Substitutions in an antibody against the small subunit of exodeoxyribonuclease 7

The starting design is an antibody Fv, a pair of heavy and light variable domains, that the model cannot place on its target with any certainty. That target is the small subunit of exodeoxyribonuclease 7 from a Chloroflexota bacterium.

Target sequence: MSEALTFEDALAQLEKIVERLQQSDVPLEEAVALYKRGTELARHSETLLSNAELQVQQLTSAVQETFAQYSIAETEEDEAD

Starting design: VH: QVQLQESGPGLVAPSQSLSITCTVSGFSLTNYAVNWVRQPPGKGLEWLGMIDYEGDTYYNSALKSRLSISKDNSKSQVFLKMNSLHTDDTARYYCARLIDTFLDYWGQGTTVTVSS VL: DIVLTQSPASLSASVGETVTITCRASGNSVVYSAWYQQKQGKSPQLLVYYLSLLADGVPSRFSGSGSGTQYSLKINSLQPDDFGSYYCQHYDDDIVTFGGGTKLEIK

Folding the sequences together gives this model.
Amino acid sequence: MSEALTFEDALAQLEKIVERLQQSDVPLEEAVALYKRGTELARHSETLLSNAELQVQQLTSAVQETFAQYSIAETEEDEAD
Amino acid sequence: QVQLQESGPGLVAPSQSLSITCTVSGFSLTNYAVNWVRQPPGKGLEWLGMIDYEGDTYYNSALKSRLSISKDNSKSQVFLKMNSLHTDDTARYYCARLIDTFLDYWGQGTTVTVSS
Amino acid sequence: DIVLTQSPASLSASVGETVTITCRASGNSVVYSAWYQQKQGKSPQLLVYYLSLLADGVPSRFSGSGSGTQYSLKINSLQPDDFGSYYCQHYDDDIVTFGGGTKLEIK
Repeated sequence: MSEALTFEDALAQLEKIVERLQQSDVPLEEAVALYKRGTELARHSETLLSNAELQVQQLTSAVQETFAQYSIAETEEDEAD
Repeated sequence: QVQLQESGPGLVAPSQSLSITCTVSGFSLTNYAVNWVRQPPGKGLEWLGMIDYEGDTYYNSALKSRLSISKDNSKSQVFLKMNSLHTDDTARYYCARLIDTFLDYWGQGTTVTVSS
Repeated sequence: DIVLTQSPASLSASVGETVTITCRASGNSVVYSAWYQQKQGKSPQLLVYYLSLLADGVPSRFSGSGSGTQYSLKINSLQPDDFGSYYCQHYDDDIVTFGGGTKLEIK
């Protein structure tokens, strides 16, 4: 669904669903309902992971640029003290 | 630990407005929706509405014209306002956290009595 | 708007018995259902979510099930601590709906 479910919470709920599905006494209609929700959570987790990967790539680039500028600025700051 | 706590006025006159604050801890309002639920004495649970992580609001259609929900993410507070009170609005008011499709943590509730 | 019809409204049973409470939704997805227990004077507590998954700390004698538009809470081997009120809940399109409740009294 469109609610703000974090990646960690989505994985936790998915793990609960998988654990239930692995039990030997799950009625078919329950199994179908849980499988449907599990696939929705898996797709949601994939989307969150893909967005996080993009953000890490963007952050890595910004950190590299900032560290270069920060090293120059840190040298100037140390001289002032 | 996740906690929610409601704070309200206790006694309010009819035709006035109700304001209740839900203060949360242990989670961020930018990641979870918070719902308002009330329970009149001796009666069942009635959902009032919610505010989601983006600040969008959703209301019980029967009460929508009298309700306003807002929040302050930096203060970890959610606010319920209800206008034009009736004695039928006497109830215990709860806030509760929504995770996905269910309410996993509830406040202790605050009682509001609407009486002359 | 989704309408939940919960039955029975009240129920009396002896310790050790098995009881079942039912809800019928005008919607169609039972996976978005939950059950709450409320002891007198206390806040509701989550028992079951995603139709059949137990919340942490809930004993295995509680179980949820359902198909189509109907879902049920079953309590096996009823204990004195199970006395209280029970509510079903459905979630659809950012709207939460509660059933009317069932008051469970232990004989």

All structures and binding effects here come from computation, not measurement. Numbering runs sequentially along each chain. Antibody residues are marked heavy or light, and unmarked residues belong to the target. Each mutant is built on and compared with the template, the best design so far.

1. What do heavy N31D, Y53H and I99N, one in each heavy CDR, do to the starting design? Result: They are expected to enhance affinity, and the mutant becomes the template. A pose now emerges, with heavy H53 against E3 and A4 in the target's N-terminal loop. Heavy D31 grazes A4 and T6, while heavy N99 brushes L5, D9 and Q13. Smaller or more polar side chains may suit this fairly polar surface, but no single substitution can be credited.

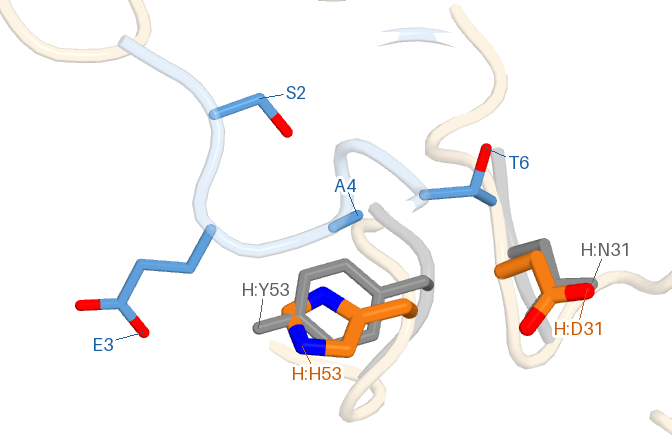
Heavy Y53H and N31D near target S2, E3, A4 and T6, with old side chains gray, new ones orange and target residues blue. Only one of the repeated predictions is pictured each time, with dashes for its possible hydrogen bonds; the text follows the consensus of the predictions, so the two can differ.

2. How does heavy D31F fare alongside light Y50M, D56H and Y91F? Result: This combination is expected to reduce affinity, so the template stays. The mutant has no reliable placement. In the template's CDR-L2, light Y50 lies against Q13, I17, R37 and L41, and light D56 forms a salt bridge with K16. Losing the broad ring or the negative charge could matter. Heavy D31 makes only glancing contact, and light Y91 none that persists.

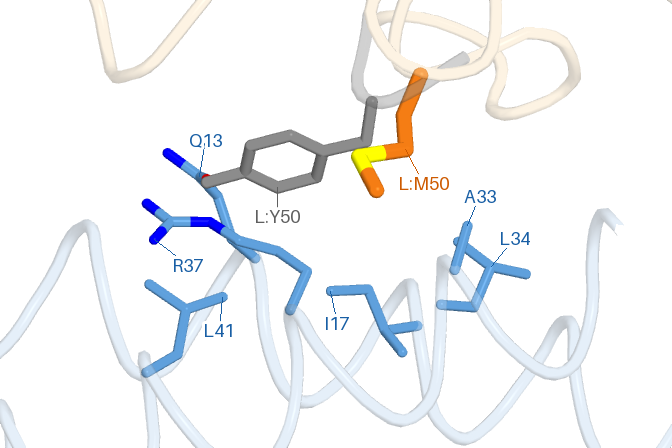
Light Y50M beside target Q13, I17, R37 and L41.

3. What follows from heavy D31G with light S52A and L53I in CDR-L2? Result: Reduced affinity is expected, and the mutant is set aside. Its pose is uncertain. Alanine lacks the hydroxyl with which light S52 hydrogen-bonds to E30, and isoleucine reshapes the side chain resting on K16, I17, R20 and L34. Glycine may also loosen CDR-H1. These possibilities cannot be separated.

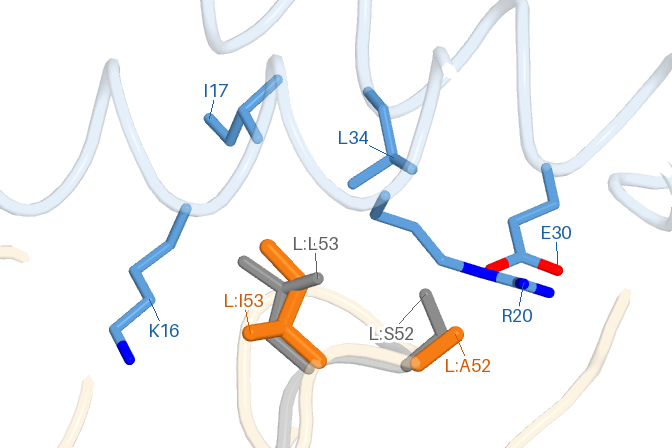
Light L53I and S52A near target K16, I17, R20, E30 and L34.

4. Suppose heavy Y32E and D100N are joined by light Y91F: what happens? Result: They are expected to reduce affinity greatly, and none is kept. No dependable pose remains. Heavy Y32 in CDR-H1 hydrogen-bonds to D9, which a glutamate would probably repel. Heavy D100 in CDR-H3 touches L5 and pairs with R37, a salt bridge that neutral asparagine cannot make.

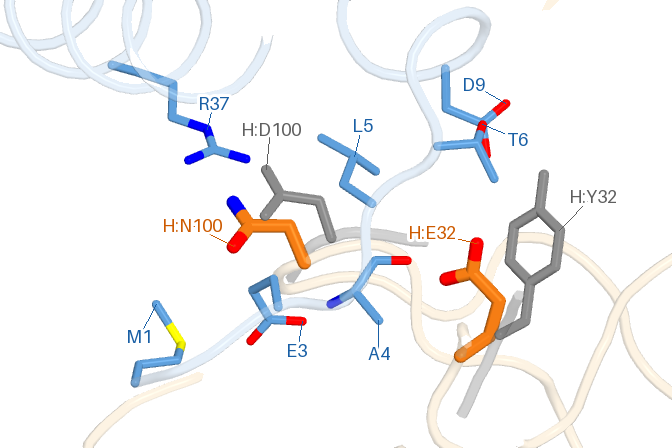
Heavy D100N and Y32E with target L5, D9 and R37.

5. What does light V31F, in CDR-L1, do alone? Result: It is expected to enhance affinity greatly, giving a new template. Valine touches A33 and R37, whereas phenylalanine also reaches L34, plausibly covering this nonpolar helical patch more fully. The interface adjusts around it. Light Y50 gains a hydrogen bond to R37, and the light L54 backbone gains one to K16. Meanwhile heavy D100 leaves L5, light Y50 leaves L41, and light Y32 loses its hydrogen bond to E40.

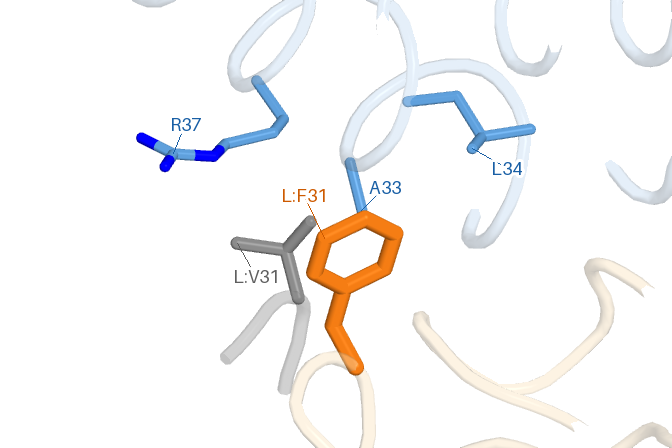
Light V31F beside target A33, L34 and R37.

6. Where do heavy Y58L and L98I lead when combined with light S52L and D56V? Result: A large reduction in affinity is expected, and the template stands. The antibody adopts a different pose. Light 52 trades its hydrogen bond with E30 for contact with K16 and R20, and light 56 trades the K16 salt bridge for contact with A4. Heavy 58 loses M1, while heavy 98 has no lasting contact either way. Removing polar anchors may let the antibody shift.

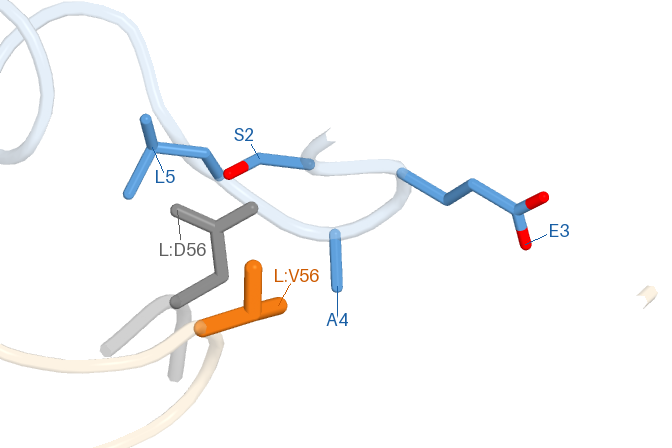
Light D56V near target S2, E3, A4 and L5, with the old binder laid onto the new pose.

7. What about heavy H53N and L98Y with light L53D? Result: The set is expected to reduce affinity sharply and is dropped. The model cannot settle on a pose. In the template, heavy H53 hydrogen-bonds to S2 and rests on A4, while light L53 lies across K16, I17 and R20. Aspartate might seem suited to those basic neighbours, but it offers little nonpolar surface to I17 or their long carbon chains. The heavy substitutions could also contribute.

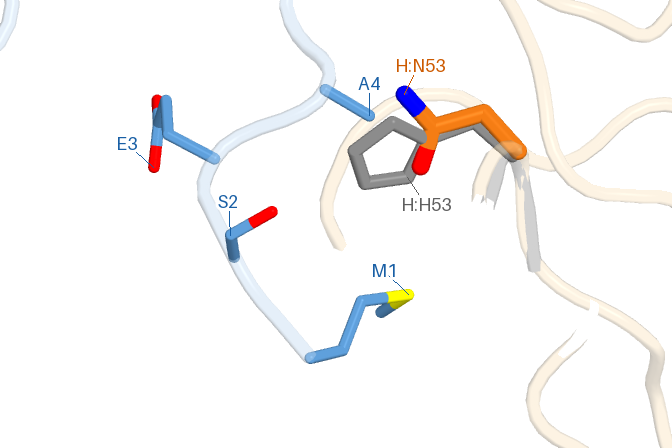
Heavy H53N near target M1, S2, E3 and A4, with the mutant laid onto the earlier pose.

8. How do heavy D31F and H53W work together with light L53E? Result: Here the expectation is greatly reduced affinity, so the template is retained. Placement is again unreliable. Bulky rings replace heavy D31, which sits on T6, and heavy H53, next to S2 and A4, and may crowd the target's loop. Light 53 again receives an acid near I17, though neither acidic substitution is tested alone.

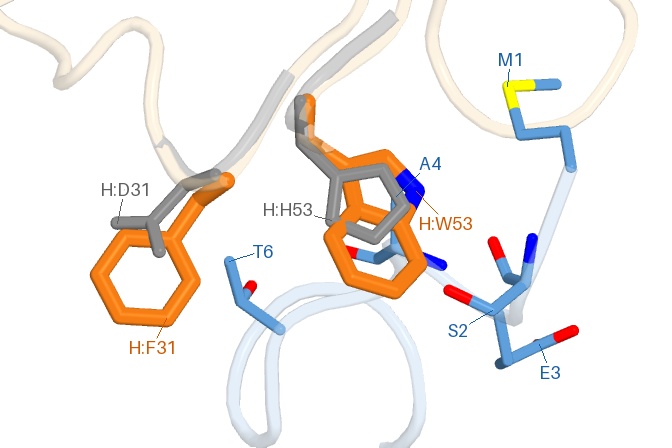
Heavy H53W and D31F near target S2, A4 and T6, with the mutant laid onto the earlier pose.

9. What comes of heavy T101S plus light S29N, S52Y and L53I? Result: Enhanced affinity is expected, and all four enter the template. Light Y52 gives up serine's hydrogen bond to E30 and lies against E30 and L34. Light I53 keeps K16, I17 and R20 and adds L34. Heavy 101 and light 29 make no stable contact before or after. Better coverage of L34 is a plausible reason, though not isolated. Light L53I also appears in mutant 3, so a group's outcome need not describe each member.

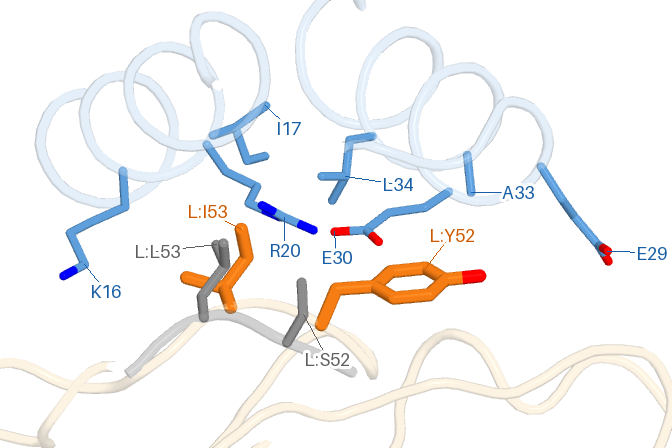
Light L53I and S52Y with target K16, I17, R20, E30 and L34.

10. What is the effect of heavy D31L by itself? Result: Affinity is expected to stay about the same, and the template keeps aspartate. Heavy D31 rests on T6, whereas leucine only skims A4 and T6, and heavy D100 regains contact with L5. This CDR-H1 position appears not to depend on its charge.

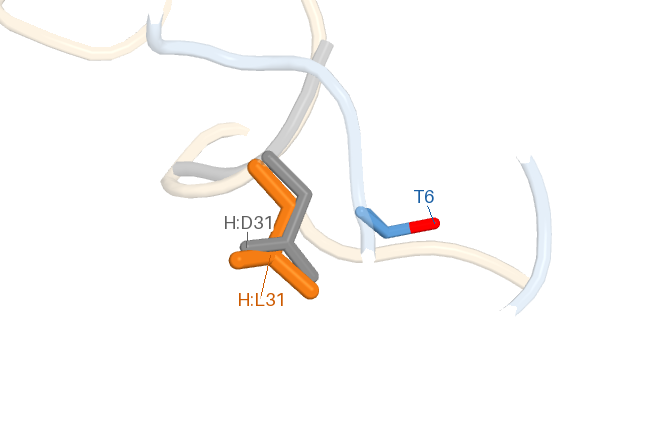
Heavy D31L next to target T6.

11. How does the template respond to heavy H53Y and F102N with light Y52R? Result: Expected affinity is greatly reduced, and the mutant is discarded. It lacks a trustworthy pose. Arginine could in principle pair with E30, but it replaces the ring covering E30 and L34. Asparagine removes another ring, that of heavy F102 in CDR-H3, from Q13. Heavy 53 also grows beside A4, so the cause stays open.

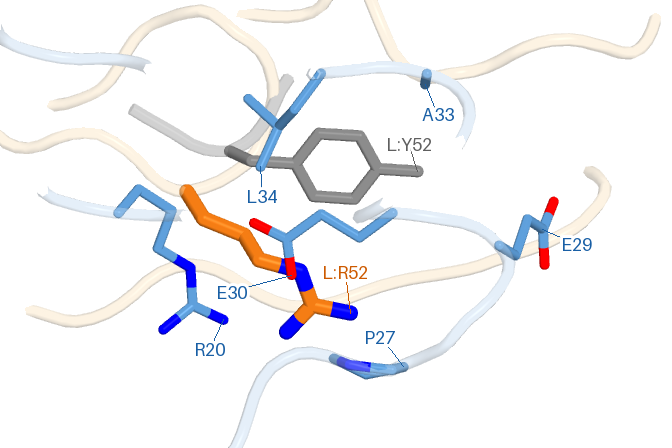
Light Y52R near target R20, E29, E30 and L34.

12. What if heavy N99P accompanies light Y32W, Y52D and I53L? Result: Together they are expected to reduce affinity substantially, leaving the template in place. No clear pose is found. Heavy N99 touches D9 and hydrogen-bonds to Q13, which proline's side chain cannot do. Tryptophan lacks the hydroxyl of light Y32, a residue that contacts and hydrogen-bonds to R37. Aspartate at light 52 would bring like charge toward E30, and leucine at light 53 may alter the fit against L34.

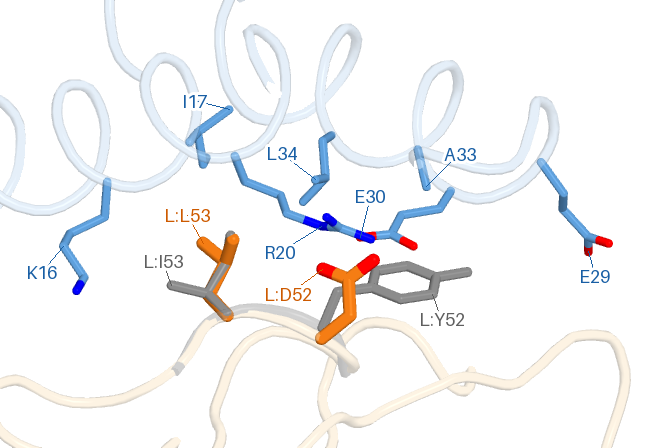
Light I53L and Y52D near target I17, R20, E30 and L34, with the mutant laid onto the earlier pose.

13. What do heavy H53Y and light V30P, F31L and Y52S add up to? Result: They are expected to reduce affinity greatly and are not carried forward. Light S52 hydrogen-bonds to R20 and E30, and light L51 gains contact with E30, but light 52 and 53 both leave L34. Heavy N99 loses D9, and light Y32 loses its hydrogen bond to R37. Light L31 still touches A33, L34 and R37, heavy Y53 still meets A4, and light 30 stays out of steady contact. The new hydrogen bonds apparently do not offset the losses.

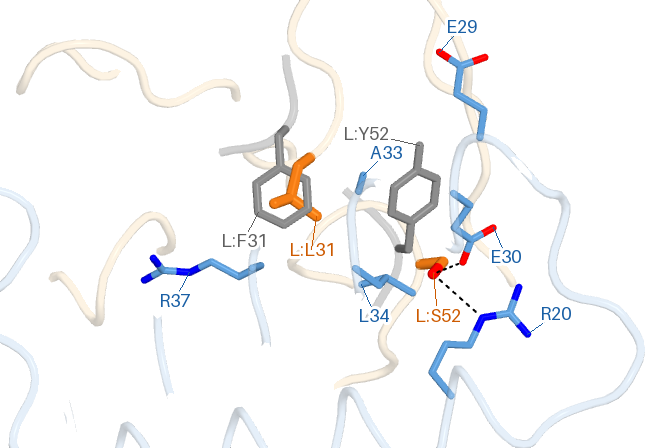
Light F31L and Y52S with target R20, E30, A33, L34 and R37.

14. What happens with heavy D100E and light I53L and L54G? Result: A steep reduction in affinity is expected, so the template holds. Although its charge is conserved, heavy E100 loses the R37 salt bridge and sits near the like-charged E40, suggesting that length matters. Light L53 keeps K16 and I17 but loses R20 and L34. Light G54 merely grazes Q13 and K16, without the backbone hydrogen bond. Heavy N99 also leaves D9, heavy F102 leaves Q13, and light Y32 stops hydrogen-bonding to R37.

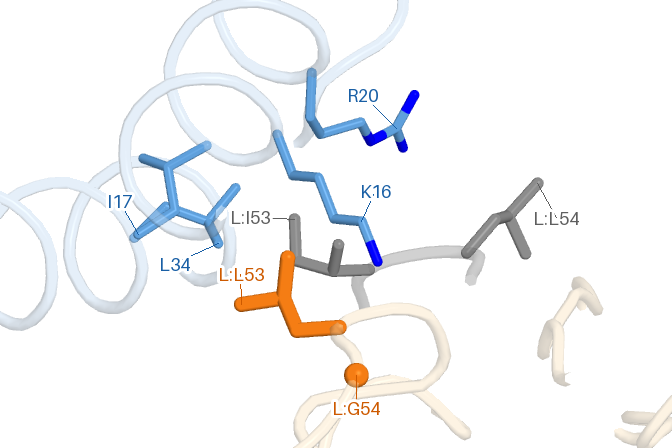
Light I53L and L54G beside target K16, I17, R20 and L34.

15. How do heavy D31L, Y32H and N99R perform as a group? Result: Greatly reduced affinity is expected, and the template is unchanged. Heavy Y32's contacts with T6 and D9, including the D9 hydrogen bond, give way to a histidine hydrogen bond with E3. Heavy R99 abandons D9 and Q13 for a backbone hydrogen bond to E3. Heavy L31 stays on T6 and makes little difference alone, which points to the other substitutions.

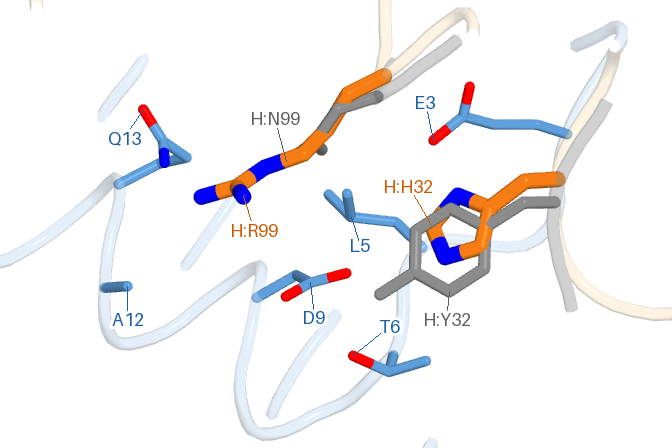
Heavy N99R and Y32H near target E3, T6, D9 and Q13.

16. What is the outcome of heavy H53Y and F102Q with light Y52S? Result: This mutant is expected to have greatly reduced affinity and is not adopted. Heavy Y53 spreads across M1, S2, E3 and A4, and light S52 hydrogen-bonds to R20 and E30 but leaves L34. Heavy Q102 hardly reaches Q13. As in mutant 13, heavy N99 loses D9, light I53 loses L34, and light Y32 loses its R37 hydrogen bond. The shared heavy H53Y and light Y52S are therefore suspects.

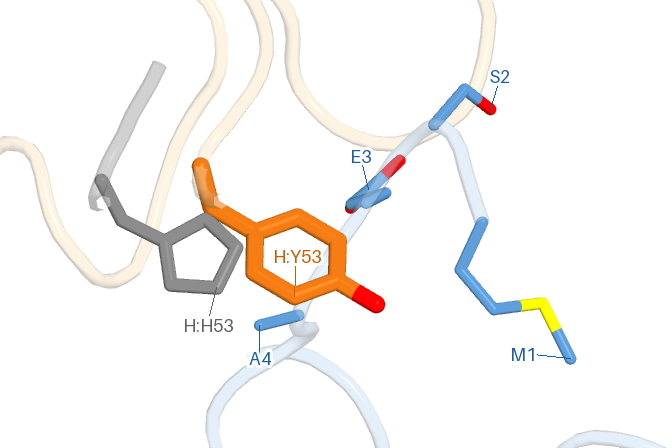
Heavy H53Y beside target M1, S2, E3 and A4.

17. What does light F31R do on its own? Result: It is expected to reduce affinity greatly, so phenylalanine stays. Arginine forms a salt bridge with E40 but gives up A33, L34 and R37. The light L54 backbone loses its hydrogen bond to K16, while heavy D100 gains contact with L5. An exposed charge pair seems a poor exchange for covering the nonpolar patch.

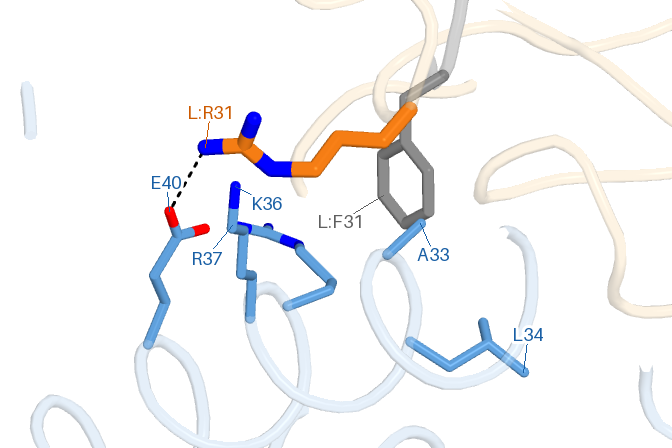
Light F31R near target A33, L34, R37 and E40.

The best design overall is mutant 9, carrying heavy N31D, Y53H, I99N and T101S and light S29N, V31F, S52Y and L53I. It is expected to enhance affinity greatly over the start, although its predicted interface is only moderately certain.

Final design: VH: QVQLQESGPGLVAPSQSLSITCTVSGFSLTDYAVNWVRQPPGKGLEWLGMIDHEGDTYYNSALKSRLSISKDNSKSQVFLKMNSLHTDDTARYYCARLNDSFLDYWGQGTTVTVSS VL: DIVLTQSPASLSASVGETVTITCRASGNNVFYSAWYQQKQGKSPQLLVYYLYILADGVPSRFSGSGSGTQYSLKINSLQPDDFGSYYCQHYDDDIVTFGGGTKLEIK

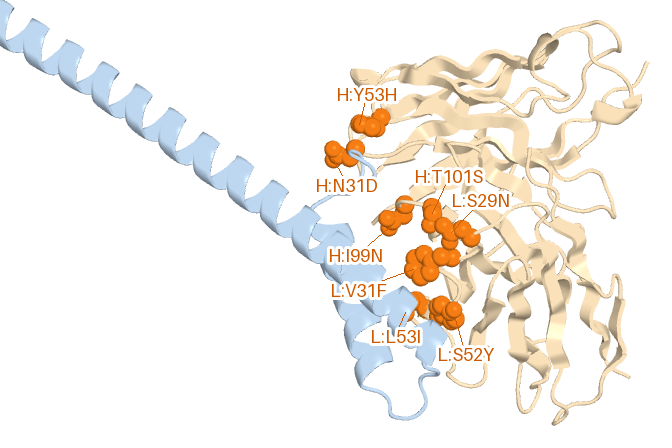
The final complex, with the target pale blue, the binder pale orange and side chains that differ from the start as orange spheres.

What does this target want from a binder? The predictions most clearly favor phenylalanine at light 31, over A33, L34 and R37, where single substitutions rank it above valine and arginine. With less direct evidence, they favor extending that cover with tyrosine at light 52 and isoleucine at light 53, toward E30, L34 and I17.

Around this patch, the favored design keeps well-placed polar partners. Heavy D100 pairs with R37 and light D56 with K16, which also hydrogen-bonds to the light L54 backbone. Light Y32 and Y50 hydrogen-bond to R37, heavy Y32 to D9, and heavy N99 and light Y50 to Q13, where heavy F102 also rests. Histidine at heavy 53 sits on A4, while heavy 31 accepts aspartate or leucine. Heavy E54 remains near the like-charged E3, with no alternative tested.

The predictions disfavor trading the L34 patch for salt bridges or hydrogen bonds. Mutants with acids at light 53, larger rings at heavy 53, or a neutral or longer side chain at heavy 100 also fare poorly, though always with other substitutions present.